# Designing a nanobody against the Kribbella FR47-like protein

Target, the FR47-like protein from Kribbella: MIVWAAHGFGPGIRAWYEGDAVAVASPDVSKHDRLAVIGPVDDAVRLTADVLAEVGPSYRPFGDEALIRELAERVPGLGFSAAFGWMDSDTLPDLTTTAAWLDDESGLEELLAAASPSSYAWPGHPGVRRWAAVTGEHGELLSIAADAWSAPEVGFLAGVATHPVARGKGLSRQVCGFVTAELVKRHGRVGLMVNGDNTPAIKVYERLGYTYRRVAAASVRSWSPGGLHGERRA

Starting nanobody, numbered sequentially along its chain: EVQLVESGGGLVQPGGSLTLSCAASGFTIRNILAAWYRQAPGKKRELVAGVVNILLIHYMDSVKGRFTISRDNAKNSVYLQMNSLRAEDTAVYYCAAQNRRSYDFDYWGQGTLVTVSS

Co-folded model of the target and the binder:
């Protein structure tokens, strides 16, 4: 996760450490300014407070759920936002698939609107690079997934949607397996974010070789210039 | 006074090795992102390698497996070990360090020339 957030230290990426804690500020990755945090709680609390005072309140700390709950309690002005899943894999899936990269992105918006309207990945949005699909006999889009926000060391899978009339036929496994294989070959590893209550998707990803970790995000609830720096007391 | 001073550049044959050193003075290089950049004549400056700590290191694709970035916080220094050098590695190499109060690298060295030639 934090290696994905680092995005090869590209433009706008900043990184710090304090003792054994590490923080990476990543502007506008997967729809948010994100602050990836790892390490021991005491180091991470000090580091997160200092970094948020520098980068500002738009940056959302994220990491292991237990750590983020501690940050939300101990960093003044920070509140817990949501728990979710991070899944990743370095395994090349062994499956037969009819999925392929699309040349023509017609119909993607209609499928997303029908099947996954809350998707962060949409055709033409910044960072969404290409789409794969399983298509029907007449070229209709049945199941789709995107290569989006991929970092040099970790690819990223997003935008998974299967047409409601095509569900229960293993098509999401086919399209996700195709994209997973392509991203593992290119980057060595692939990651994704998934809602913890999306049991069907989690099971598909586990069968493709992904492992699940509980993660969370926090956000600044109240902020004043210097407040986070000046209010750190034991 | 804040300074980054590179050393270790020179002329080397293809397949050879060099170690670049970067000494920081007037500030502590520990706890921040440090990096090596290079710029060949007529080309853009490009990131070669960056280090935060042992958990977070990055290399550009063309140098992976050949170059190693490291830091020695006791000596307030950053190093670039360059092995299996190729003609296309010829460039001025710059050491850079991130200011904790800015988005970009604020501290830059003067550069050291590496020439890979028969």
């Amino acid at each position: 996760m934090i290696v994905w957030a680092a995005h090869g230290f590209g433009p706008g990426i900043r990184a710090w450490y304090e003792g054994d804690a590490v923080a990476v500020a990543s502007p506008d990755v997967s729809k948010h300014d994100r602050l990836a945090v790892i390490g021991p709680v005491d180091d991470a609390v000090r580091l997160t407070a200092d970094v948020l005072a520098e980068v500002g309140p738009s940056y959302r700390p994220f990491g292991d759920e237990a750590l983020i709950r501690e940050l939300a309690e101990r960093v003044p002005g920070l509140g817990f936002s949501a728990a979710f899943g991070w899944m990743d894999s370095d395994t090349l899936p062994d499956l037969t698939t009819t999925a392929a990269w699309l040349d023509d992105e017609s119909g993607l918006e209609e499928l997303l609107a029908a099947a996954s309207p809350s998707s962060y990945a949409w055709p033409g949005h910044p960072g969404v690079r290409r789409w794969a699909a399983v298509t029907g006999e007449h070229g209709e889009l049945l199941s789709i997934a995107a290569d989006a926000w991929s970092a040099p060391e970790v690819g990223f899978l997003a935008g998974v949607a299967t047409h409601p009339v095509a569900r229960g036929k293993g098509l999401s496994r086919q399209v996700c397996g195709f994209v997973t294989a392509e991203l593992v070959k290119r980057h060595g590893r692939v990651g994704l974010m998934v809602n913890g209550d999306n049991t069907p998707a989690i099971k598909v990803y586990e069968r493709l070789g992904y492992t699940y970790r509980r993660v969370a995000a926090a956000s600044v609830r109240s902020w004043s210039p210097g407040g986070l720096h000046g209010e750190r007391r034991a | 006074e804040v300074q980054l001073v590179e050393s270790g550049g020179g002329l080397v044959q293809p397949g050879g090795s060099l170690t670049l050193s970067c000494a920081a003075s007037g500030f502590t290089i520990r706890n921040i992102l440090a990096a090596w950049y290079r710029q060949a004549p007529g080309k853009k400056r490009e990131l070669v390698a960056g280090v935060v700590n042992i958990l977070l290191i990055h290399y550009m694709d063309s140098v992976k497996g050949r170059f190693t970035i490291s830091r020695d916080n006791a000596k307030n220094s950053v190093y670039l070990q360059m092995n299996s050098l190729r003609a296309e590695d010829t460039a001025v190499y710059y050491c850079a360090a991130q200011n904790r109060r800015s988005y970009d690298f604020d501290y830059w060295g003067q550069g050291t020339l590496v020439t890979v030639s028969s």

All structures and binding effects here are model predictions, so experiments might show something different.

1. Q: The binder's Asp104, in CDR3, has no steady contact with the target. Does Asp104 to Thr hurt or help binding? A: It is predicted to hurt, so the starting sequence remains the working design. The variant cannot be placed on the target with confidence, and the contacts do not explain the loss.

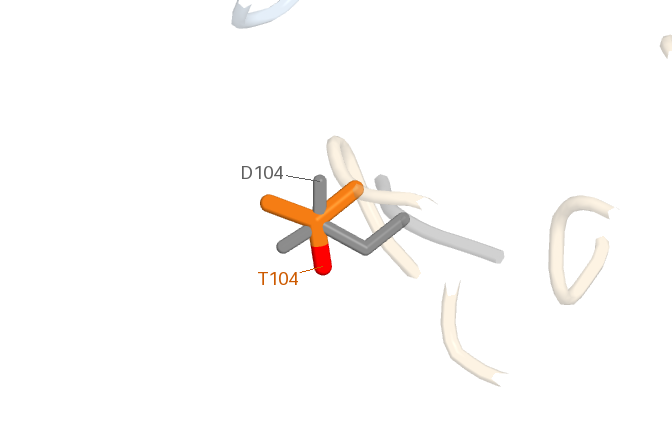
Asp104 to Thr, with the old side chain gray and the new one orange; target residues, blue in close-ups, are too distant to appear here. These views use one predicted model apiece and draw its polar contacts as dashes; the text counts only contacts that most of the models share.

2. Q: The binder's Asn31, in CDR1, rests against the target's Tyr17 and hydrogen-bonds to it through the binder backbone. Asn31 to Ser would impair recognition of the target. True? A: True, predicted recognition is impaired. No reliable pose emerges. Serine can make the same backbone bond, so the cause may lie in lost packing or a change in the loop's preferred shape.

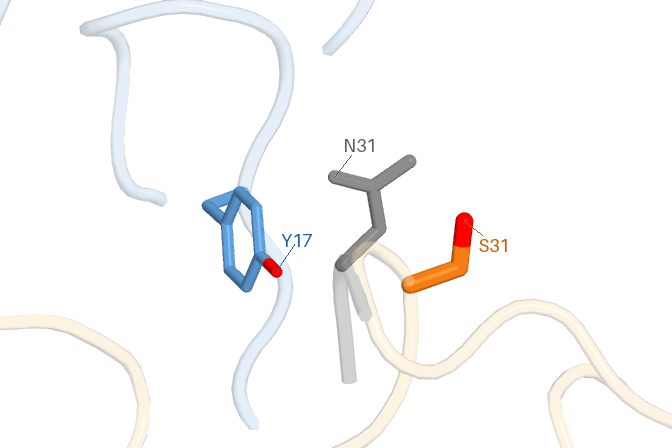
Asn31 to Ser, beside the target's Tyr17.

3. Q: The binder's Leu56, in CDR2, lies on a hydrophobic patch formed by the target's Val3, Ala6 and Phe9. The Leu56 to Ile variant and the working design bind about equally: true or false? A: False; the variant is predicted to bind worse. Its placement is uncertain. Isoleucine is just as large but branches closer to the backbone, which suggests that shape matters on this patch.

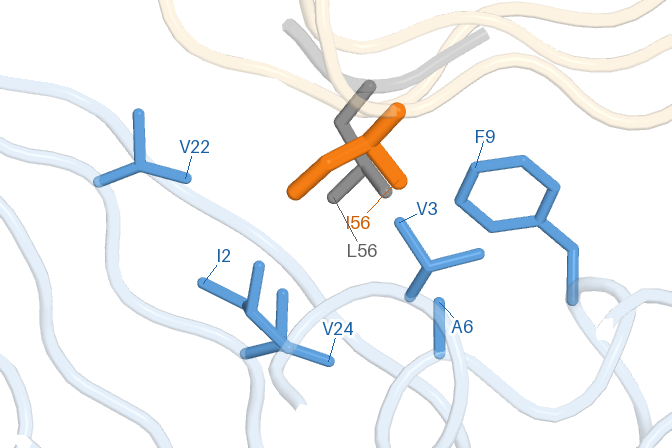
Leu56 to Ile, among target residues including Val3, Ala6, Phe9 and Val22.

4. Q: This round returns to the binder residue beside the target's Tyr17, with Asn31 to Val. Would the variant outcompete the working design? A: No, it is expected to lose by a wide margin. There is no dependable pose to inspect, but valine's branched side chain restricts the backbone and may resist the shape this loop needs.

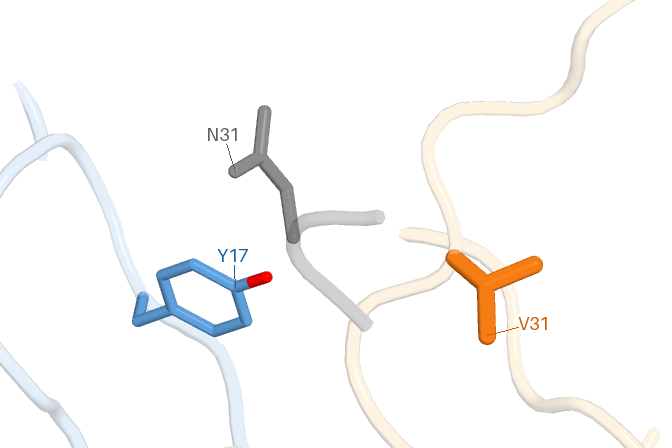
Asn31 to Val, laid onto the earlier design's pose near the target's Tyr17.

5. Q: Asn31 to Gly removes the binder's side chain at that same contact with the target's Tyr17. Does it bring about stronger binding than the working design has? A: Yes, predicted binding is far stronger, and Gly31 enters the working design. Gly31 keeps a backbone hydrogen bond to Tyr17 and also pairs with it backbone to backbone, as the binder's Leu33 now does with the target's Ala15. The binder's Val52 and Leu55 gain contact with the target's Trp16 and Val22, respectively, although its His58 loses a bond to the target's Gly8 and its Arg100 leaves Trp16. Glycine probably lets the two backbones line up. It adopts unusual backbone angles most easily, followed by asparagine, serine and valine, which matches the order of the outcomes.

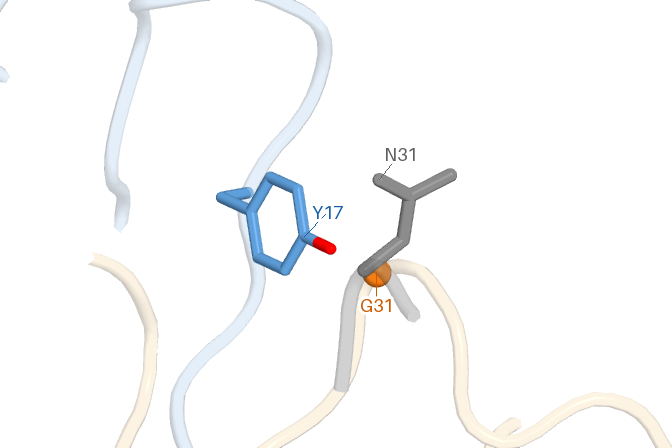
Asn31 to Gly, next to the target's Tyr17.

6. Q: With Gly31 in place, the binder's Asp104 still makes no lasting contact with the target. Is the Asp104 to Thr variant a poorer binder than the working design? A: Yes, it is modelled as a poorer binder. Threonine finds no steady partner either, and the binder's Leu33 loses its packing against the target's Ala15. The effect may be indirect, through the shape of CDR3.

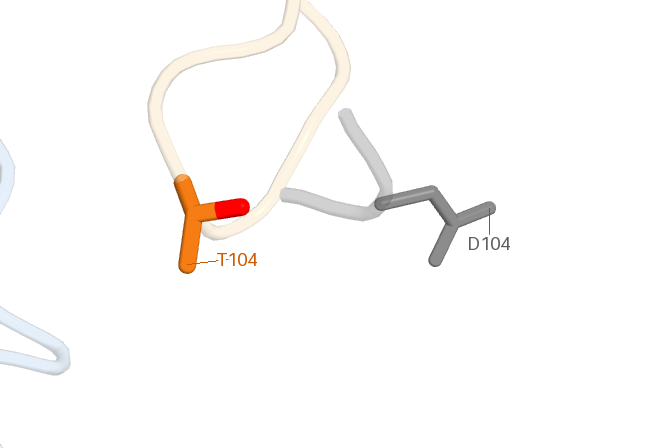
Asp104 to Thr, with the old binder laid onto the new pose and no target residue near enough to draw.

7. Q: The binder's Tyr103, in CDR3, only grazes the target's Arg14. Does Tyr103 to Ser hurt or help binding? A: Neither, by prediction, and Tyr103 stays. Serine settles against Arg14, and the binder's His58 regains its hydrogen bond to the backbone of the target's Gly8. The aromatic ring appears to be dispensable.

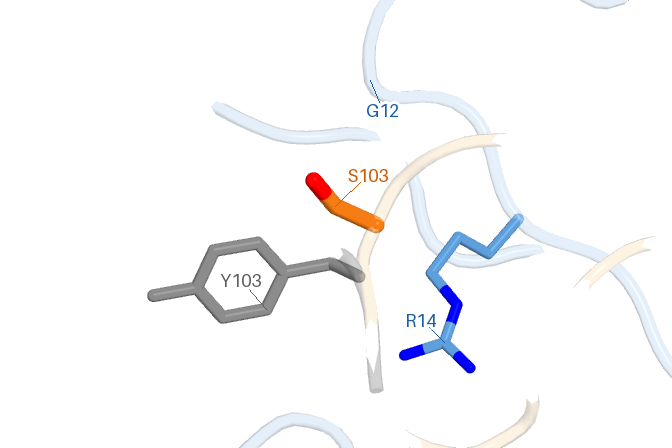
Tyr103 to Ser, with the target's Gly12 and Arg14.

8. Q: The binder's Leu33, in CDR1, sits against the target's Phe9 and Ala15 and pairs with the Ala15 backbone. Leu33 to His would impair recognition. True? A: True, computed recognition is severely impaired. The variant has no trustworthy pose. A polar, rigid ring is probably a poor substitute for leucine against these nonpolar side chains.

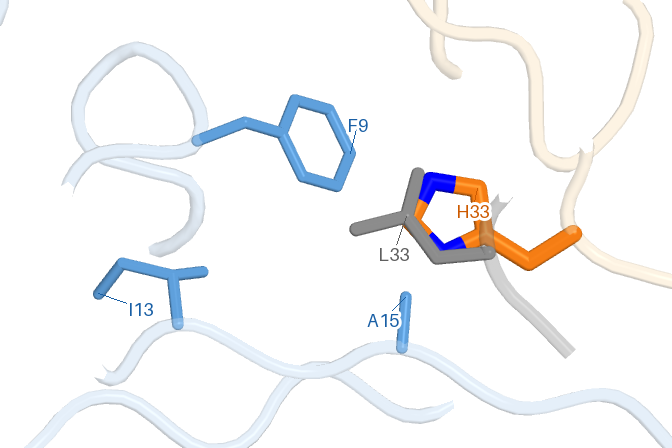
Leu33 to His, with the target's Phe9, Ile13 and Ala15.

9. Q: The binder's Gln98, in CDR3, leans on the target's Arg14 and hydrogen-bonds to the backbone of its Ala15. The Gln98 to Pro variant and the working design bind about equally: true or false? A: False; the variant is predicted to bind far worse. How it would sit on the target is unclear. Proline has neither glutamine's reach nor its hydrogen-bonding side chain, and its ring may also distort the base of CDR3.

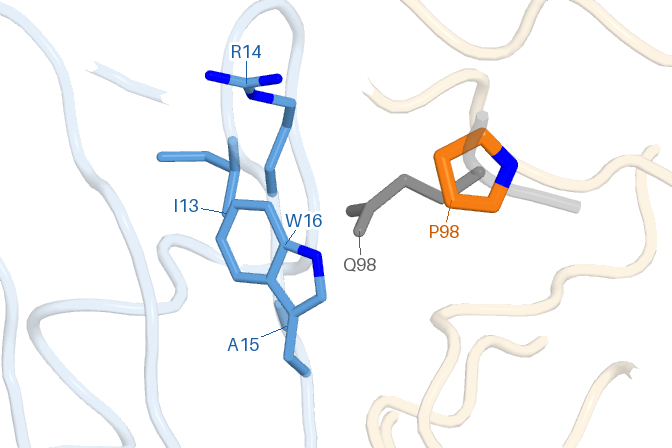
Gln98 to Pro, laid onto the earlier design's pose beside the target's Ile13, Arg14, Ala15 and Trp16.

10. Q: The binder's Ile32, in CDR1, lightly brushes the target's Ala15, Trp16 and Tyr17. Would the Ile32 to Leu variant outcompete the working design? A: No, it is expected to lose. Leucine still skims Ala15 and Tyr17, and so small a change in contacts explains little. Isoleucine may better support the extended backbone between the binder's Gly31 and Leu33, which both bond to the target.

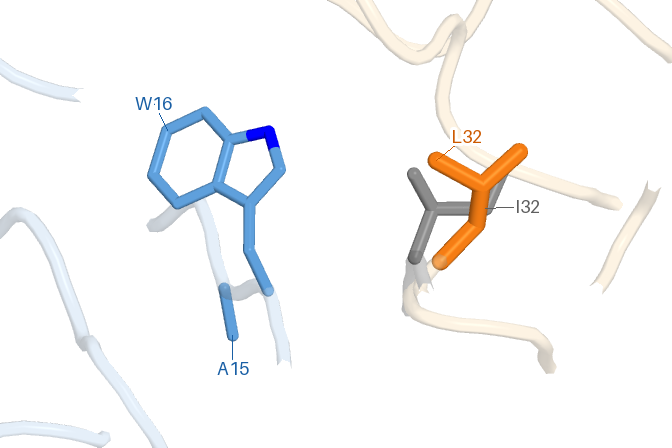
Ile32 to Leu, near the target's Ala15 and Trp16.

11. Q: The binder's Leu56 now covers the target's Val3, Ala6, Phe9 and Val22. Does Leu56 to Val bring about stronger binding? A: No, predicted binding weakens. Valine touches only the target's Ile2 and Phe9, while the binder's Leu33 and Leu55 lose their packing against the target's Ala15 and Val22, respectively. Together with the isoleucine result, this suggests that the patch prefers leucine's branch farther out from the backbone.

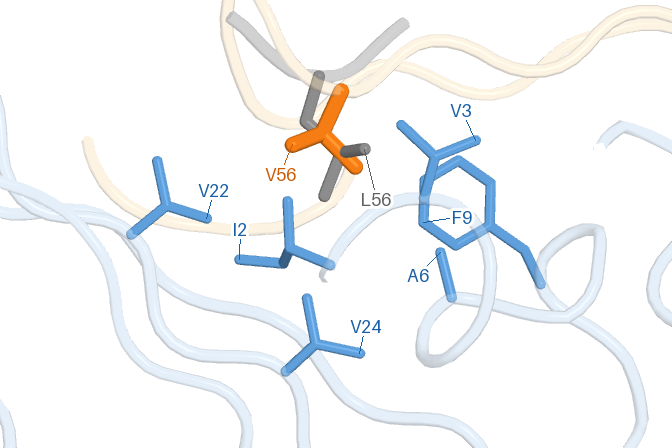
Leu56 to Val, among target residues including Ile2, Val3, Ala6, Phe9 and Val22.

12. Q: Ile32 to Asp puts a charge where the binder has only glancing contact with the target's Ala15, Trp16 and Tyr17. Is this variant a poorer binder than the working design? A: Yes, it is predicted to be a much poorer one. No convincing pose is found. Since leucine costs less than aspartate, both the hydrophobicity and the shape of isoleucine may help hold CDR1 in place.

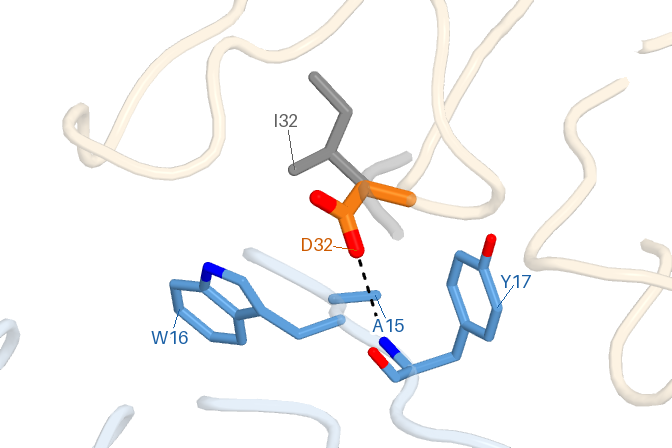
Ile32 to Asp, with the target's Ala15, Trp16 and Tyr17.

13. Q: The binder's Asn99, in CDR3, has no consistent partner on the target. Does Asn99 to Gly hurt or help binding? A: It is predicted to help, and Gly99 joins Gly31 in the working design. Glycine makes only faint contact with the target's Arg14, too little to account for the gain. It may let CDR3 bend more comfortably next to the binder's Gln98.

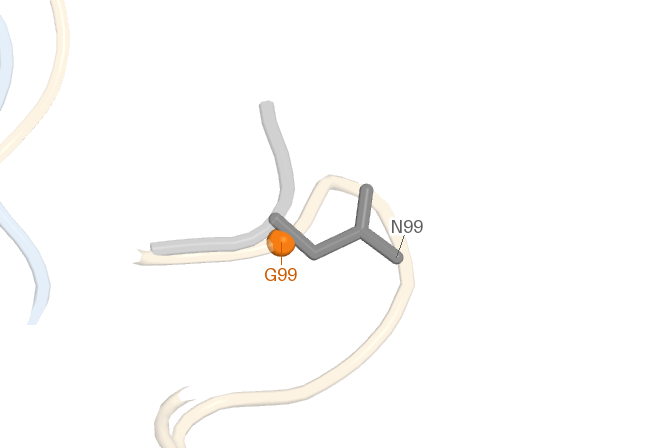
Asn99 to Gly, with no target residue close enough to be shown.

14. Q: The binder's Ile54, in CDR2, does not steadily touch the target. Ile54 to Lys would impair recognition. True? A: Not true; modelled recognition stays about the same, and the swap is not carried forward. Lysine just reaches the target's Asp20, but no salt bridge appears despite the opposite charges. The position probably lies too near the edge of the interface to matter much.

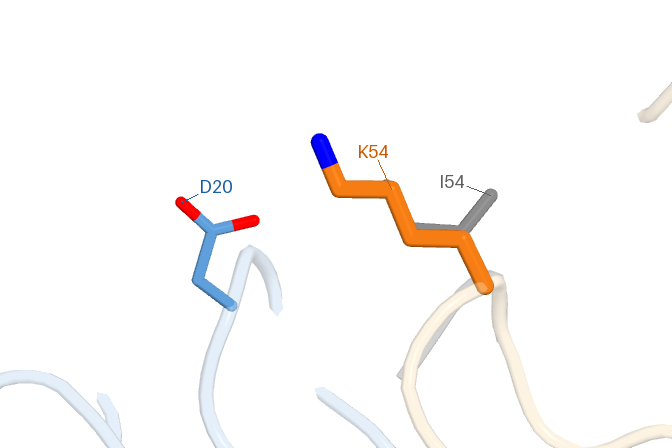
Ile54 to Lys, near the target's Asp20.

15. Q: The binder's Asp104 remains without a stable target contact. The Asp104 to Gln variant and the working design bind about equally: true or false? A: False; the variant is predicted to bind better, and Gln104 is kept. It hydrogen-bonds to the backbone of the target's Phe9, Gly10 and Ile13 and nestles against Ile13, while the binder's Leu55 loses contact with the target's Ile38. Glutamine's longer side chain, tipped with an amide, seems to reach a target loop that aspartate and threonine cannot.

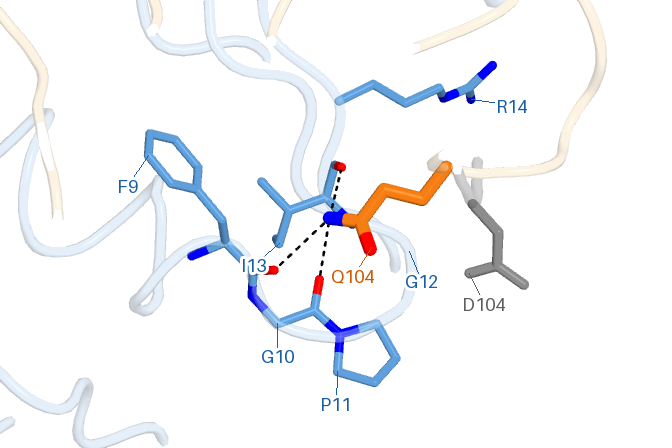
Asp104 to Gln, beside the target's residues Phe9 through Arg14.

16. Q: The binder's Gly50, in CDR2, is in marginal contact with the target's Phe9. Would the Gly50 to Ala variant outcompete the working design? A: No, it is expected to lose heavily, and Gly50 stays. Alanine presses against Phe9, and the binder's framework residue Arg71 loses a hydrogen bond to the target's Tyr17. The added methyl group may crowd Phe9 and shift the binder, so closer contact need not mean a better fit.

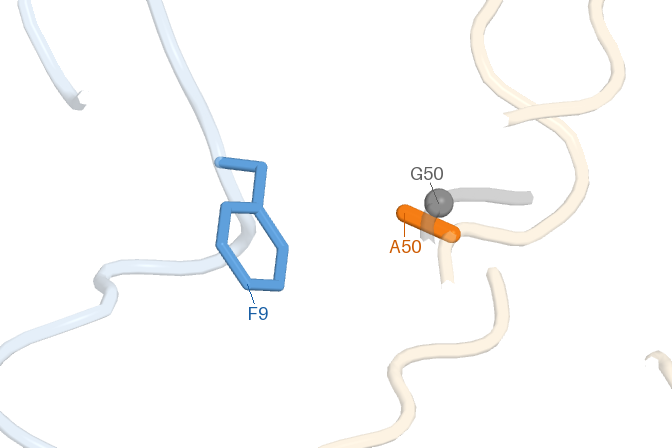
Gly50 to Ala, beside the target's Phe9.

The highest-ranked design in the series combines Asn31 to Gly, Asn99 to Gly and Asp104 to Gln. It is predicted to bind far better than the start, and its interface is modelled with confidence.

Final nanobody: EVQLVESGGGLVQPGGSLTLSCAASGFTIRGILAAWYRQAPGKKRELVAGVVNILLIHYMDSVKGRFTISRDNAKNSVYLQMNSLRAEDTAVYYCAAQGRRSYQFDYWGQGTLVTVSS

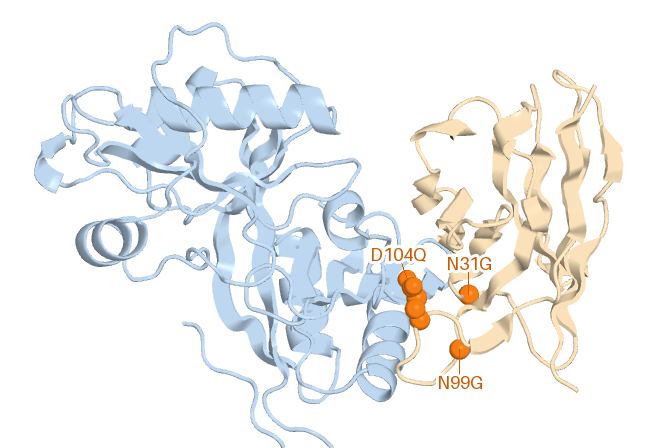
The whole final complex, with the target pale blue, the binder pale orange and the side chains that differ from the start as orange spheres.

The predictions favor a binder that pairs with the target's strand from Arg14 to Tyr17 and surrounds its Phe9. Along the strand, that means glycine at binder position 31 and leucine at 33 for backbone pairing, isoleucine between them, and glutamine at 98 to bond with the target's Ala15. The binder's Val52, Asn53, Arg71 and Asn73 add contacts to the target's Tyr17. Around Phe9, the favored arrangement is largely nonpolar, with the binder's Leu33, Leu47, Val52 and Leu56 joined by His58, which also hydrogen-bonds to the target's Glu153. In CDR3, the predictions prefer glycine at 99 and glutamine at 104, where it can reach the target's loop backbone.

Binder positions 54 and 103 tolerate the one swap tried at each. The predictions advise against serine at 31, leucine at 32, isoleucine or valine at 56 and threonine at 104, and most strongly against valine at 31, aspartate at 32, histidine at 33, alanine at 50 and proline at 98.